Designing an antibody against a DUF448 protein

The starting design is an antibody Fv set against the DUF448 domain-containing protein of a Clostridiales bacterium. Every structure and binding effect described here is computed, and none is measured.

Target: MKSNKQPTRTCIACKQQNDKKNLLRIVKTEDGAVLDKTGKSNGRGAYICNDIKCIEKCIKSKALNRAFSTNIQPNVYEKLKEDFLAGNNQ

Starting design: VH: EVQLVESGGGLIQPGGSLRLSCVVSGFSFPIYLMSWIRQAPGKGLEWVSVIFLRGPPNYADSVKGRFTISRDSSQNTLYLQMNSLRAEDTAVYYCARPFTSRGAWGQGTLVTVSS VL: DIQMTQSPSPLSASVGDRVTITCQASQDIGESLNWYQQKPGKAPKLLIHDASSRQAGVPSRFSGSGSGTDFTFTISSLQPEDIATYYCQQVGYLPLTFGGGTKVEIK

Computed backbone of the complex, before any changes:
């Protein structure tokens, strides 16, 4: 009787809602932003689908700039793709 | 401009070890998102390994447990330690950066594993 | 692992012909696909990244298109210096697999 939709979050790239467990958390850091593999890192977080298309859209549209209300440097977006790859995409 | 120069290839017997080097220039420090790619004589390209800024490196199944990718940031150098070499490891080994704006490949270094 | 199926292999064409090479991924990789040219005895050279983005200095006769699973690489007017083997590579998921290659020859 458990609902898989609790809790939910919106992907910053595709704008679709999903269960939080199916999303990647990106946390703002002093030097930019990183994937938060623990889900417990301190700081402002944003969520994105675990899907290369959403990573690509985030990079192209600079979705983190809006999510964190600041200018996120281009090398942070390059590192985001690296973090996605490193996060065990088979 | 990014430039990659591999070295360390040679003739080695099965079971032996070699360490390949790739000296990197024109790229921001530290070295990350770099790969080793190999090509057996007359065959296609095969991805071998990748190193990340954060998180563990990753390997093709055919080399896991035998090959180790690493870097020395003070020397701008990427390494591939190859242990327990087999005849099927015979190939030209390239270092490469498959990123979007300045993709680059080295010239390759030949590793021959033969009795 | 994502399998990359590349066709045709080999391919023969005349100077001036339009050459089309296809690459199919076994699962959706978005636009995370590169195309490489390898001339005989040389290292591979990146021509197209992210499915359709041409590298600086690459002639405009080379182009790429596609997303998801089906990708196309085109040489609009084959030149003698384009004799090479062409490879696709997906760079969206580990392991970063290559297609089998397409050797382009002049008939």
């Amino acid at each position: 009787m458990k609902s898989n939709k609790q809790p939910t979050r919106t992907c910053i790239a595709c704008k679709q809602q999903n269960d939080k467990k199916n999303l990647l958390r990106i946390v703002k850091t002093e030097d930019g932003a990183v994937l938060d593999k623990t889900g417990k890192s301190n700081g402002r977080g944003a969520y994105i689908c675990n899907d290369i298309k959403c990573i690509e859209k985030c990079i192209k549209s600079k979705a983190l700039n809006r999510a964190f209300s600041t200018n996120i440097q281009p090398n942070v977006y390059e590192k985001l793709k690296e973090d996605f790859l490193a996060g065990n995409n088979q | 401009e990014v430039q990659l120069v591999e070295s360390g290839g040679g003739l080695i017997q099965p079971g032996g070890s070699l360490r390949l080097s790739c000296v990197v220039s024109g790229f921001s420090f530290p070295i990350y998102l770099m790969s080793w790619i190999r090509q057996a004589p007359g065959k296609g390209l095969e991805w071998v390994s990748v190193i990340f800024l954060r998180g563990p490196p990753n390997y093709a199944d055919s080399v896991k447990g035998r090959f180790t990718i690493s870097r020395d940031s003070s020397q701008n150098t990427l390494y591939l330690q190859m242990n327990s070499l087999r005849a099927e490891d015979t190939a030209v080994y390239y270092c490469a950066r498959p990123f979007t704006s300045r993709g680059a490949w080295g010239q390759g270094t030949l590793v021959t594993v033969s009795s | 692992d994502i399998q990359m199926t590349q066709s045709p292999s080999p391919l023969s064409a005349s100077v001036g012909d339009r050459v089309t090479i296809t690459c199919q991924a076994s699962q959706d990789i978005g636009e995370s696909l590169n195309w490489y040219q390898q001339k005989p005895g040389k290292a591979p050279k990146l021509l197209i990244h992210d499915a359709s983005s041409r590298q600086a200095g690459v002639p405009s006769r080379f182009s790429g298109s596609g997303s998801g699973t089906d990708f196309t690489f085109t040489i609009s007017s084959l030149q003698p210096e384009d004799i090479a083997t062409y490879y696709c590579q997906q760079v969206g998921y580990l392991p970063l697999t290559f297609g089998g290659g397409t050797k382009v020859e002049i008939k």

Antibody residues carry H: for the heavy chain or L: for the light chain, and unprefixed residues belong to the target. Numbering runs sequentially along each chain.

The heavy chain lies along the target helix bearing Glu78, Glu82 and Leu85. The light chain reaches a second helical stretch, from Ile52 to Lys60, and also meets Lys81 and Phe84. Each step alters the incumbent, the best design so far, and is judged against it.

Step 1. Q: H:Tyr32 rests against Glu78 and Glu82, L:Ser32 hydrogen-bonds to Glu56 and Lys81, and L:Val91 grazes Lys81 and Leu85. What follows from H:Tyr32 to Gly, L:Ser32 to Asn and L:Val91 to Ile? A: A large predicted loss, with no reliable placement on the target. Removing the ring may cost packing while the larger light-chain residues crowd Lys81.

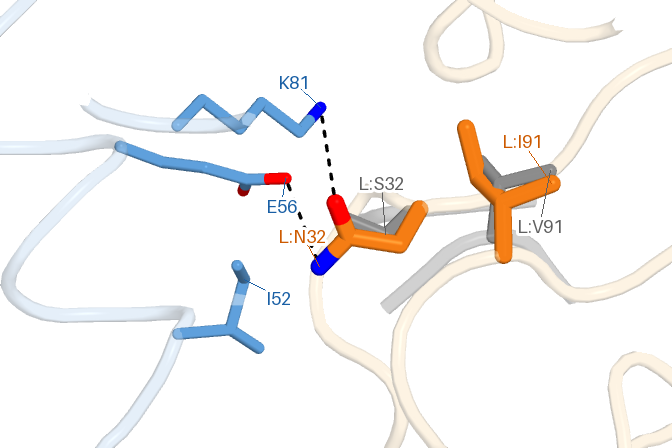
L:Ser32 to Asn and L:Val91 to Ile near Ile52, Glu56 and Lys81, with old side chains gray, new ones orange and target residues blue. In every panel, a dashed line is a polar contact in that particular model; the text goes by what most predictions agree on, which may be fewer bonds.

Step 2. Q: H:Arg54 pairs with Asp83 but lies near the like-charged Lys79, and L:Leu94 brushes Leu85, Asn89 and Gln90. How do H:Arg54 to Asp, L:Leu94 to Ile and H:Tyr32 to Pro fare? A: The predicted loss is large and the pose uncertain. As in step 1, the tyrosine's packing surface is gone, making it a plausible suspect.

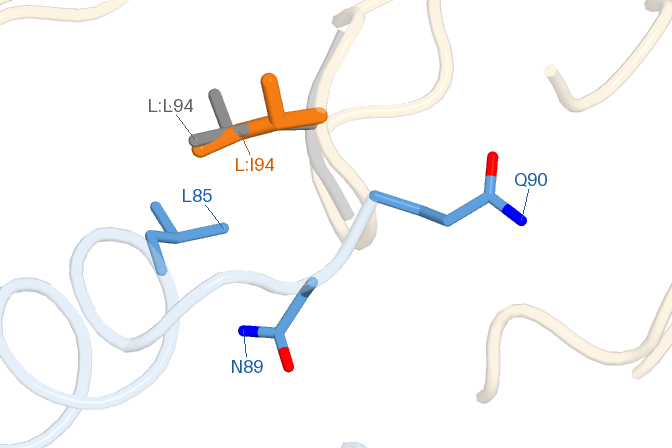
L:Leu94 to Ile, overlaid on the earlier pose beside Leu85, Asn89 and Gln90.

Step 3. Q: H:Leu33 skims Glu82 and Leu85, while L:Tyr93 nestles against Ile52 and Phe84 and hydrogen-bonds to the Ile52 backbone. What of H:Leu33 to Tyr, L:Tyr93 to Asn and, beside Asp83, H:Arg54 to Lys? A: A predicted loss, without a dependable pose. Lysine preserves the charge, but asparagine is probably a poor partner for two hydrophobic residues.

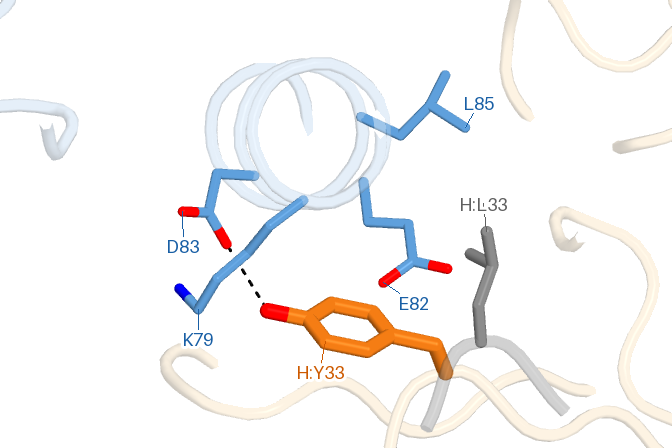
H:Leu33 to Tyr near Lys79, Glu82, Asp83 and Leu85.

Step 4. Q: L:Gly30 lies at the edge of Ile52, Lys53 and Glu56. What does L:Gly30 to Lys do alongside L:Tyr93 to Asn? A: The pair brings a large predicted loss and no clear binding mode. The ring is again missing, and a long lysine may fit badly near Lys53.

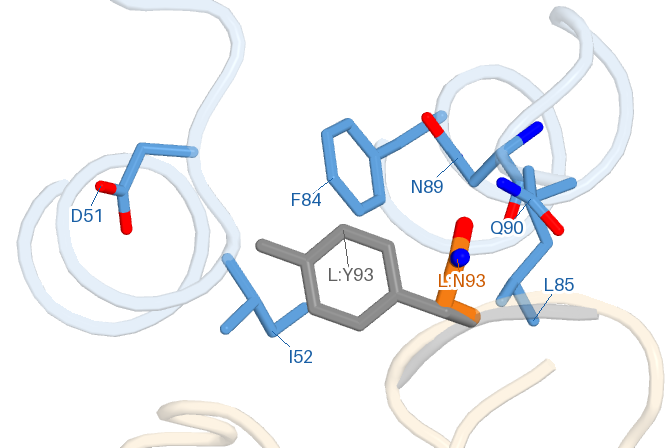
L:Tyr93 to Asn, overlaid on the earlier pose near Ile52, Phe84 and Leu85.

Step 5. Q: At three positions already met, what comes of H:Tyr32 to Asn, L:Gly30 to Asn and L:Tyr93 to Trp? A: A large predicted loss, and the complex cannot be modelled with confidence. Tryptophan is aromatic but may be too bulky here, though either asparagine could be responsible.

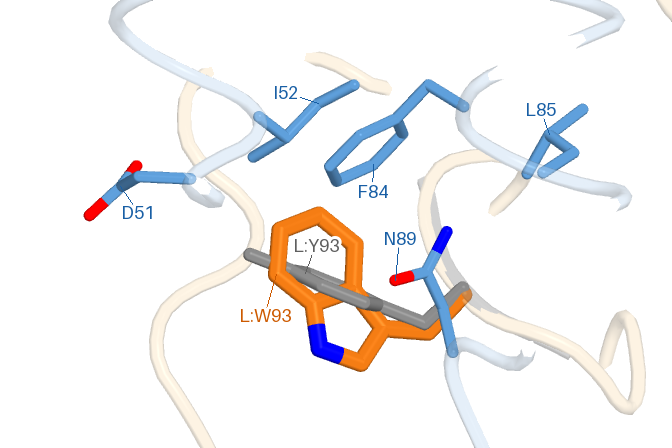
L:Tyr93 to Trp, overlaid on the earlier pose near Ile52, Phe84 and Leu85.

Step 6. Q: H:Arg97 forms a salt bridge with Glu78. L:Glu31 forms one with Lys60, and its backbone bonds to the like-charged Glu56. L:Pro95 has no stable contact. What about H:Arg97 to Tyr, L:Glu31 to Lys and L:Pro95 to Tyr? A: The pose becomes unreliable, with a large predicted loss. Neither replacement can sustain the old salt bridge, and losing proline may loosen its loop.

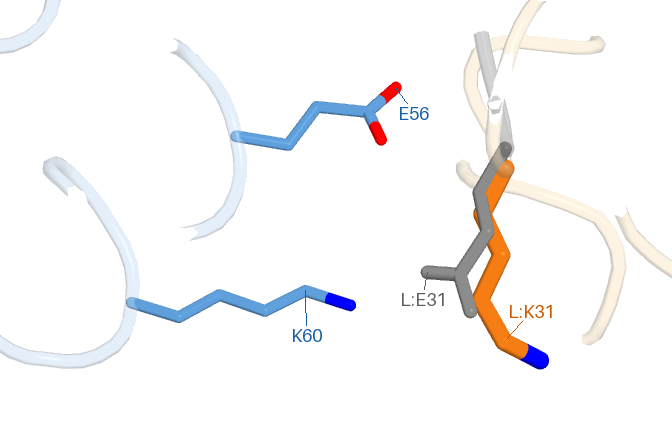
L:Glu31 to Lys, overlaid on the earlier pose beside Glu56 and Lys60.

Step 7. Q: H:Phe99 makes no lasting contact. How does H:Phe99 to Leu fare with H:Tyr32 to Asn and, opposite Lys60, L:Glu31 to Asp? A: A large predicted loss leaves the placement unresolved. Aspartate keeps the charge but may fall short of Lys60, and the H:Tyr32 ring is absent too.

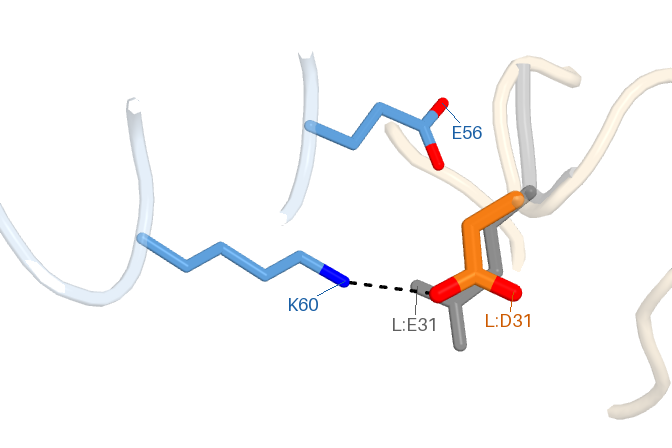
L:Glu31 to Asp with Glu56 and Lys60.

Step 8. Q: L:Ile29 lightly touches Ile52 and Glu56. What results from L:Ile29 to Leu with L:Glu31 to Lys? A: A predicted loss. The leucine stays marginal, L:Lys31 keeps the backbone bond to Glu56, and H:Asn58 gains a hydrogen bond to Asn89. The Lys60 salt bridge disappears, suggesting that it is worth more than relief from repulsion by Glu56.

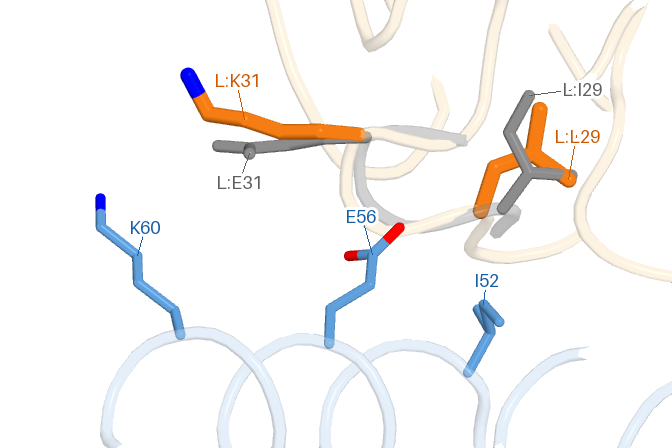
L:Ile29 to Leu and L:Glu31 to Lys near Ile52, Glu56 and Lys60.

Step 9. Q: H:Phe52 sits against Glu82, Leu85 and Ala86. What happens when one ring gains a hydroxyl and another loses it, in H:Phe52 to Tyr and L:Tyr93 to Phe? A: The predicted loss is large, with no trustworthy pose. The added hydroxyl may suit a largely nonpolar patch poorly, while the removed one can no longer bond to Ile52. The effects cannot be separated.

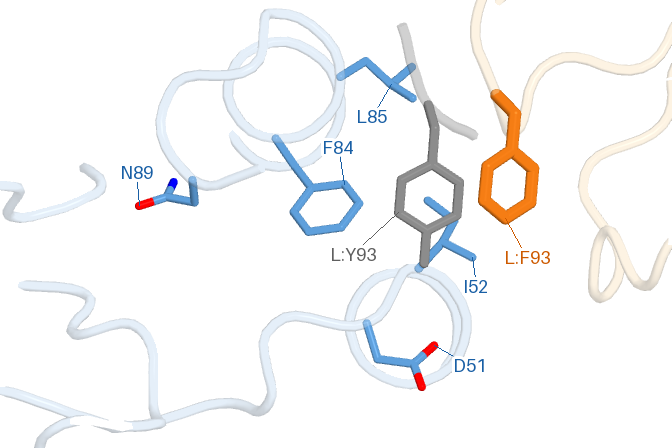
L:Tyr93 to Phe near Ile52, Phe84 and Leu85.

Step 10. Q: Around Ile52, how does L:Gly30 to Lys combine with L:Tyr93 to Val? A: It gives a large predicted loss and an uncertain pose. Valine is hydrophobic but probably too short to span Ile52 and Phe84. The lysine, shared with step 4, could also explain this.

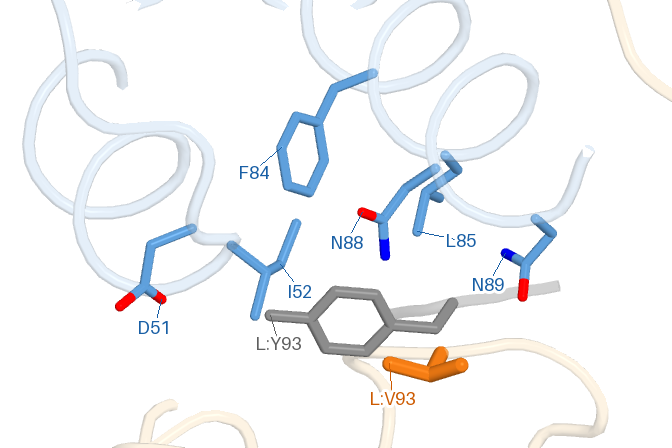
L:Tyr93 to Val near Ile52, Phe84 and Leu85.

Step 11. Q: L:Asp50 just reaches Lys81, and L:Leu96 just reaches Leu85. What follows from L:Asp50 to Met and L:Leu96 to Val? A: A large predicted loss, with no settled placement. Such faint contacts do not explain it, although a negative charge near Lys81 is removed.

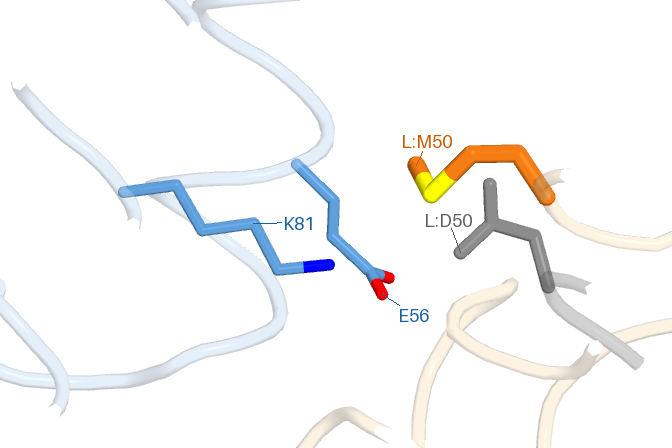
L:Asp50 to Met with Glu56 and Lys81.

Step 12. Q: At the neighbouring residues that engage Glu56, Lys60 and Lys81, what do L:Glu31 to Lys and L:Ser32 to Gln do? A: They bring a large predicted loss and no credible pose. This is worse than step 8, which shares the lysine, so glutamine may be too long for the serine's hydrogen bonds.

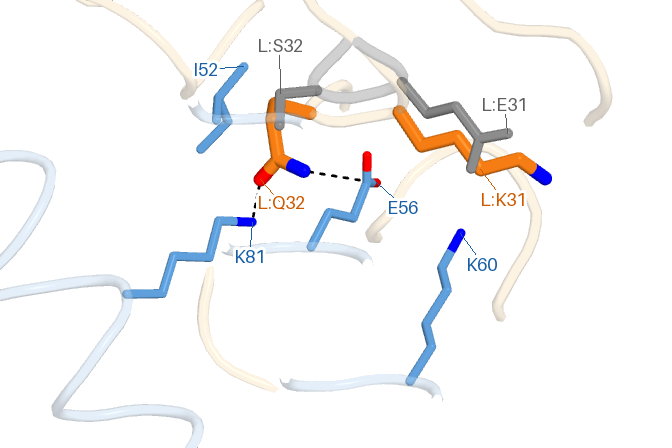
L:Glu31 to Lys and L:Ser32 to Gln near Glu56, Lys60 and Lys81.

Step 13. Q: L:Gly92 grazes Ile52, Phe84 and Leu85. What of L:Gly92 to Leu together with H:Phe52 to Val, which faces Leu85 and Ala86? A: A predicted loss, and the pose is doubtful. Valine offers less surface than the ring, and leucine may not fit where glycine did.

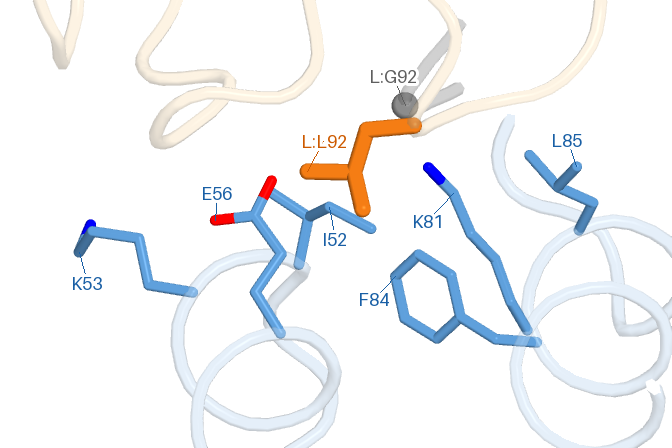
L:Gly92 to Leu, overlaid on the earlier pose near Ile52, Phe84 and Leu85.

Step 14. Q: H:Leu53 leans on Lys79 and bonds to Glu82 through its backbone, while H:Phe29 has no stable contact. How do H:Leu53 to Ser and H:Phe29 to Gly fare? A: A predicted gain, and both changes are carried forward. Serine keeps the backbone bond and adds a side-chain bond to Glu82, so a small hydroxyl seems to suit this charged surface. H:Gly29 remains out of contact. H:Tyr32 now meets Lys79, and the L:Val91 backbone bonds to Lys81. L:Tyr93 loses its bond to Ile52, which therefore appears dispensable.

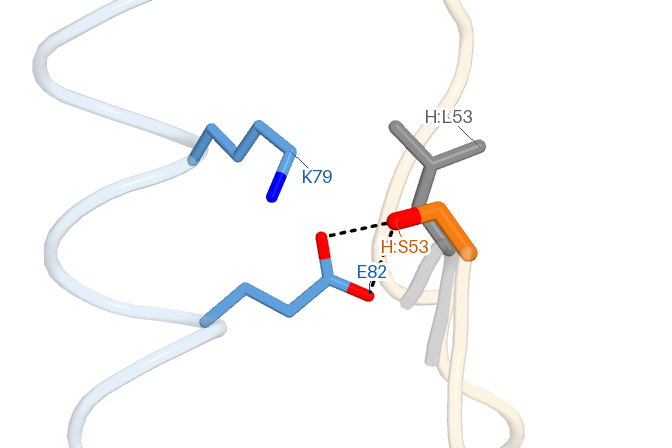
H:Leu53 to Ser with Lys79 and Glu82.

Step 15. Q: H:Asn58 only brushes Gln90, and L:Gly30 still borders Ile52, Lys53 and Glu56. What comes of H:Asn58 to Lys and L:Gly30 to Ser? A: The pair yields a predicted gain and enters the incumbent. The lysine lies against Asn89, while the serine touches Ile52 and hydrogen-bonds to Glu56, perhaps fitting where longer side chains could not. H:Leu33 settles against Glu82 and L:Leu94 against Leu85, though H:Tyr32 lets go of Glu82 and L:Ser32 of Lys81.

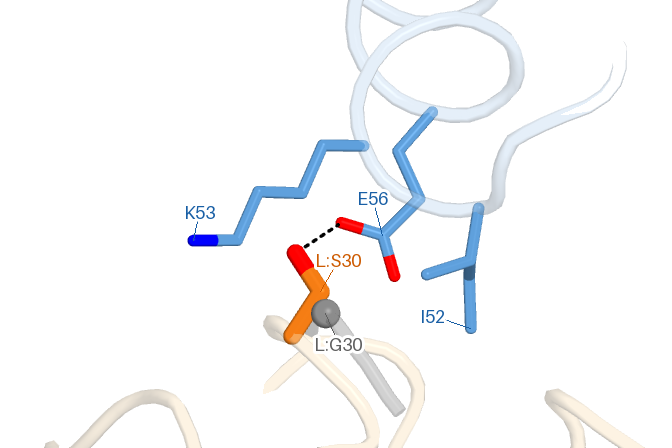
L:Gly30 to Ser near Ile52, Lys53 and Glu56.

Step 16. Q: In the incumbent, H:Phe99 now presses against Leu85, and L:Leu94 against Leu85 and Asn89. What do H:Phe99 to Pro and L:Leu94 to Ile do? A: A predicted loss. Proline makes no stable contact, isoleucine only skims the target, and L:Tyr93 slips off Phe84. Thinner hydrophobic packing probably outweighs a new hydrogen bond from H:Ser53 to Lys79 and a salt bridge from H:Arg102 to Glu78.

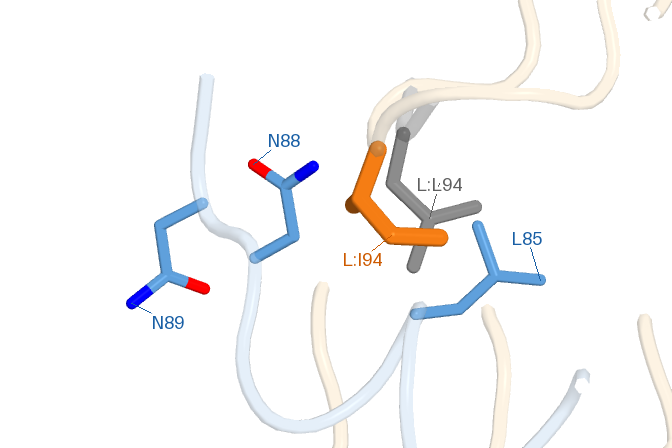
L:Leu94 to Ile near Leu85, Asn88 and Asn89.

Step 17. Q: H:Thr100 rests against Glu78, H:Ile31 has no lasting contact, and L:Leu94 still meets Leu85 and Asn89. What about H:Thr100 to Phe, H:Ile31 to Leu and L:Leu94 to Ile? A: A predicted gain, and all three are kept. The new ring spans Ile59, Glu78 and Lys81, H:Leu31 stays clear of the target, and L:Ile94 bonds backbone to backbone with Gln90. H:Tyr32 regains Glu82, and L:Ser32 regains Lys81. The ring's broader packing is the likeliest cause, since the isoleucine also featured in two losses, but no change is isolated.

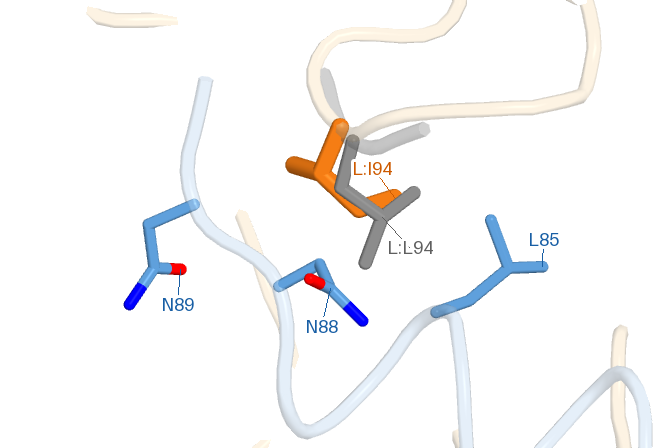
L:Leu94 to Ile beside Leu85, Asn88 and Asn89.

Step 18. Q: H:Arg54 now sits near the like-charged Lys37, and L:Ile29 still grazes Ile52 and Glu56. What follows from H:Arg54 to Asp and L:Ile29 to Val? A: The prediction is essentially level, so the incumbent stays. Aspartate forms salt bridges with Lys37 and Lys79 but approaches Asp83, and valine brushes only Ile52. H:Tyr32 picks up Asn75 and Lys79, and H:Leu33 picks up Lys81. However, H:Tyr32 loses a hydrogen bond to Glu78, and L:Ser30 and L:Glu31 lose theirs to Glu56. These trades appear to cancel.

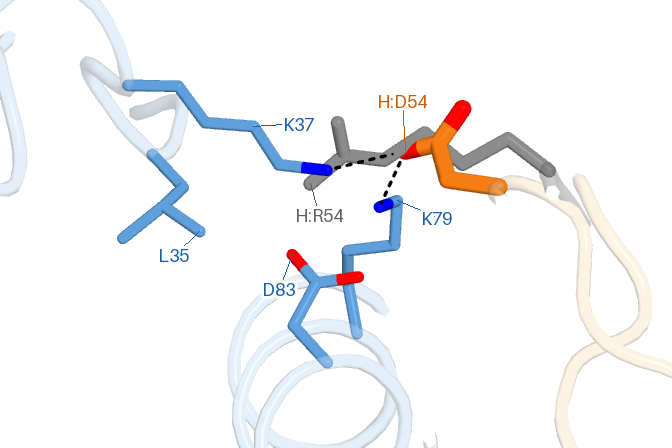
H:Arg54 to Asp near Lys37, Lys79 and Asp83.

The best design overall is that of step 17, which includes the changes from steps 14 and 15. It represents a large predicted gain over the start, with moderate confidence in the modelled interface.

Final design: VH: EVQLVESGGGLIQPGGSLRLSCVVSGFSGPLYLMSWIRQAPGKGLEWVSVIFSRGPPKYADSVKGRFTISRDSSQNTLYLQMNSLRAEDTAVYYCARPFFSRGAWGQGTLVTVSS VL: DIQMTQSPSPLSASVGDRVTITCQASQDISESLNWYQQKPGKAPKLLIHDASSRQAGVPSRFSGSGSGTDFTFTISSLQPEDIATYYCQQVGYIPLTFGGGTKVEIK

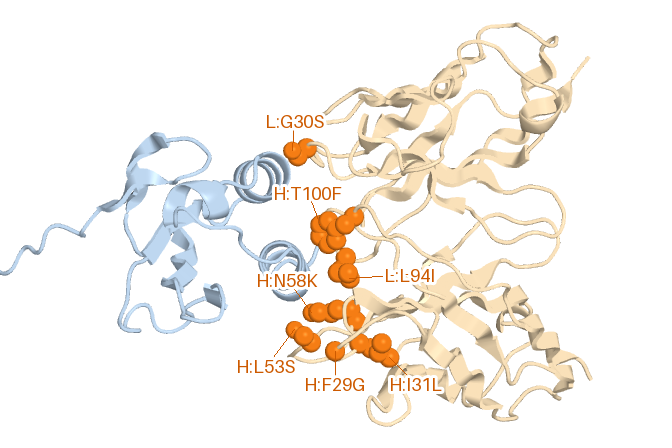
The whole final complex, with the target pale blue, the binder pale orange and side chains that differ from the start as orange spheres.

What does this target want from a binder? The predictions favor aromatic rings along its helices: H:Tyr32 at Glu78 and Glu82, H:Phe52 and H:Phe99 around Leu85, H:Phe100 across Ile59, Glu78 and Lys81, and L:Tyr93 at Ile52 and Phe84. They favor small hydroxyl side chains facing its acids, with H:Ser53 at Glu82 and L:Ser30 and L:Ser32 at Glu56. The favored design also keeps complementary charges, pairing H:Arg97 with Glu78, L:Asp28 with Lys53 and L:Glu31 with Lys60. At H:54, among mixed charges, neither sign is clearly preferred.

The predictions disfavor replacing H:Tyr32, H:Phe52, H:Phe99 or L:Tyr93, reversing or shortening L:Glu31, and putting side chains larger than serine at L:30 or L:32. Because every step combines changes, these preferences for single positions remain inferences.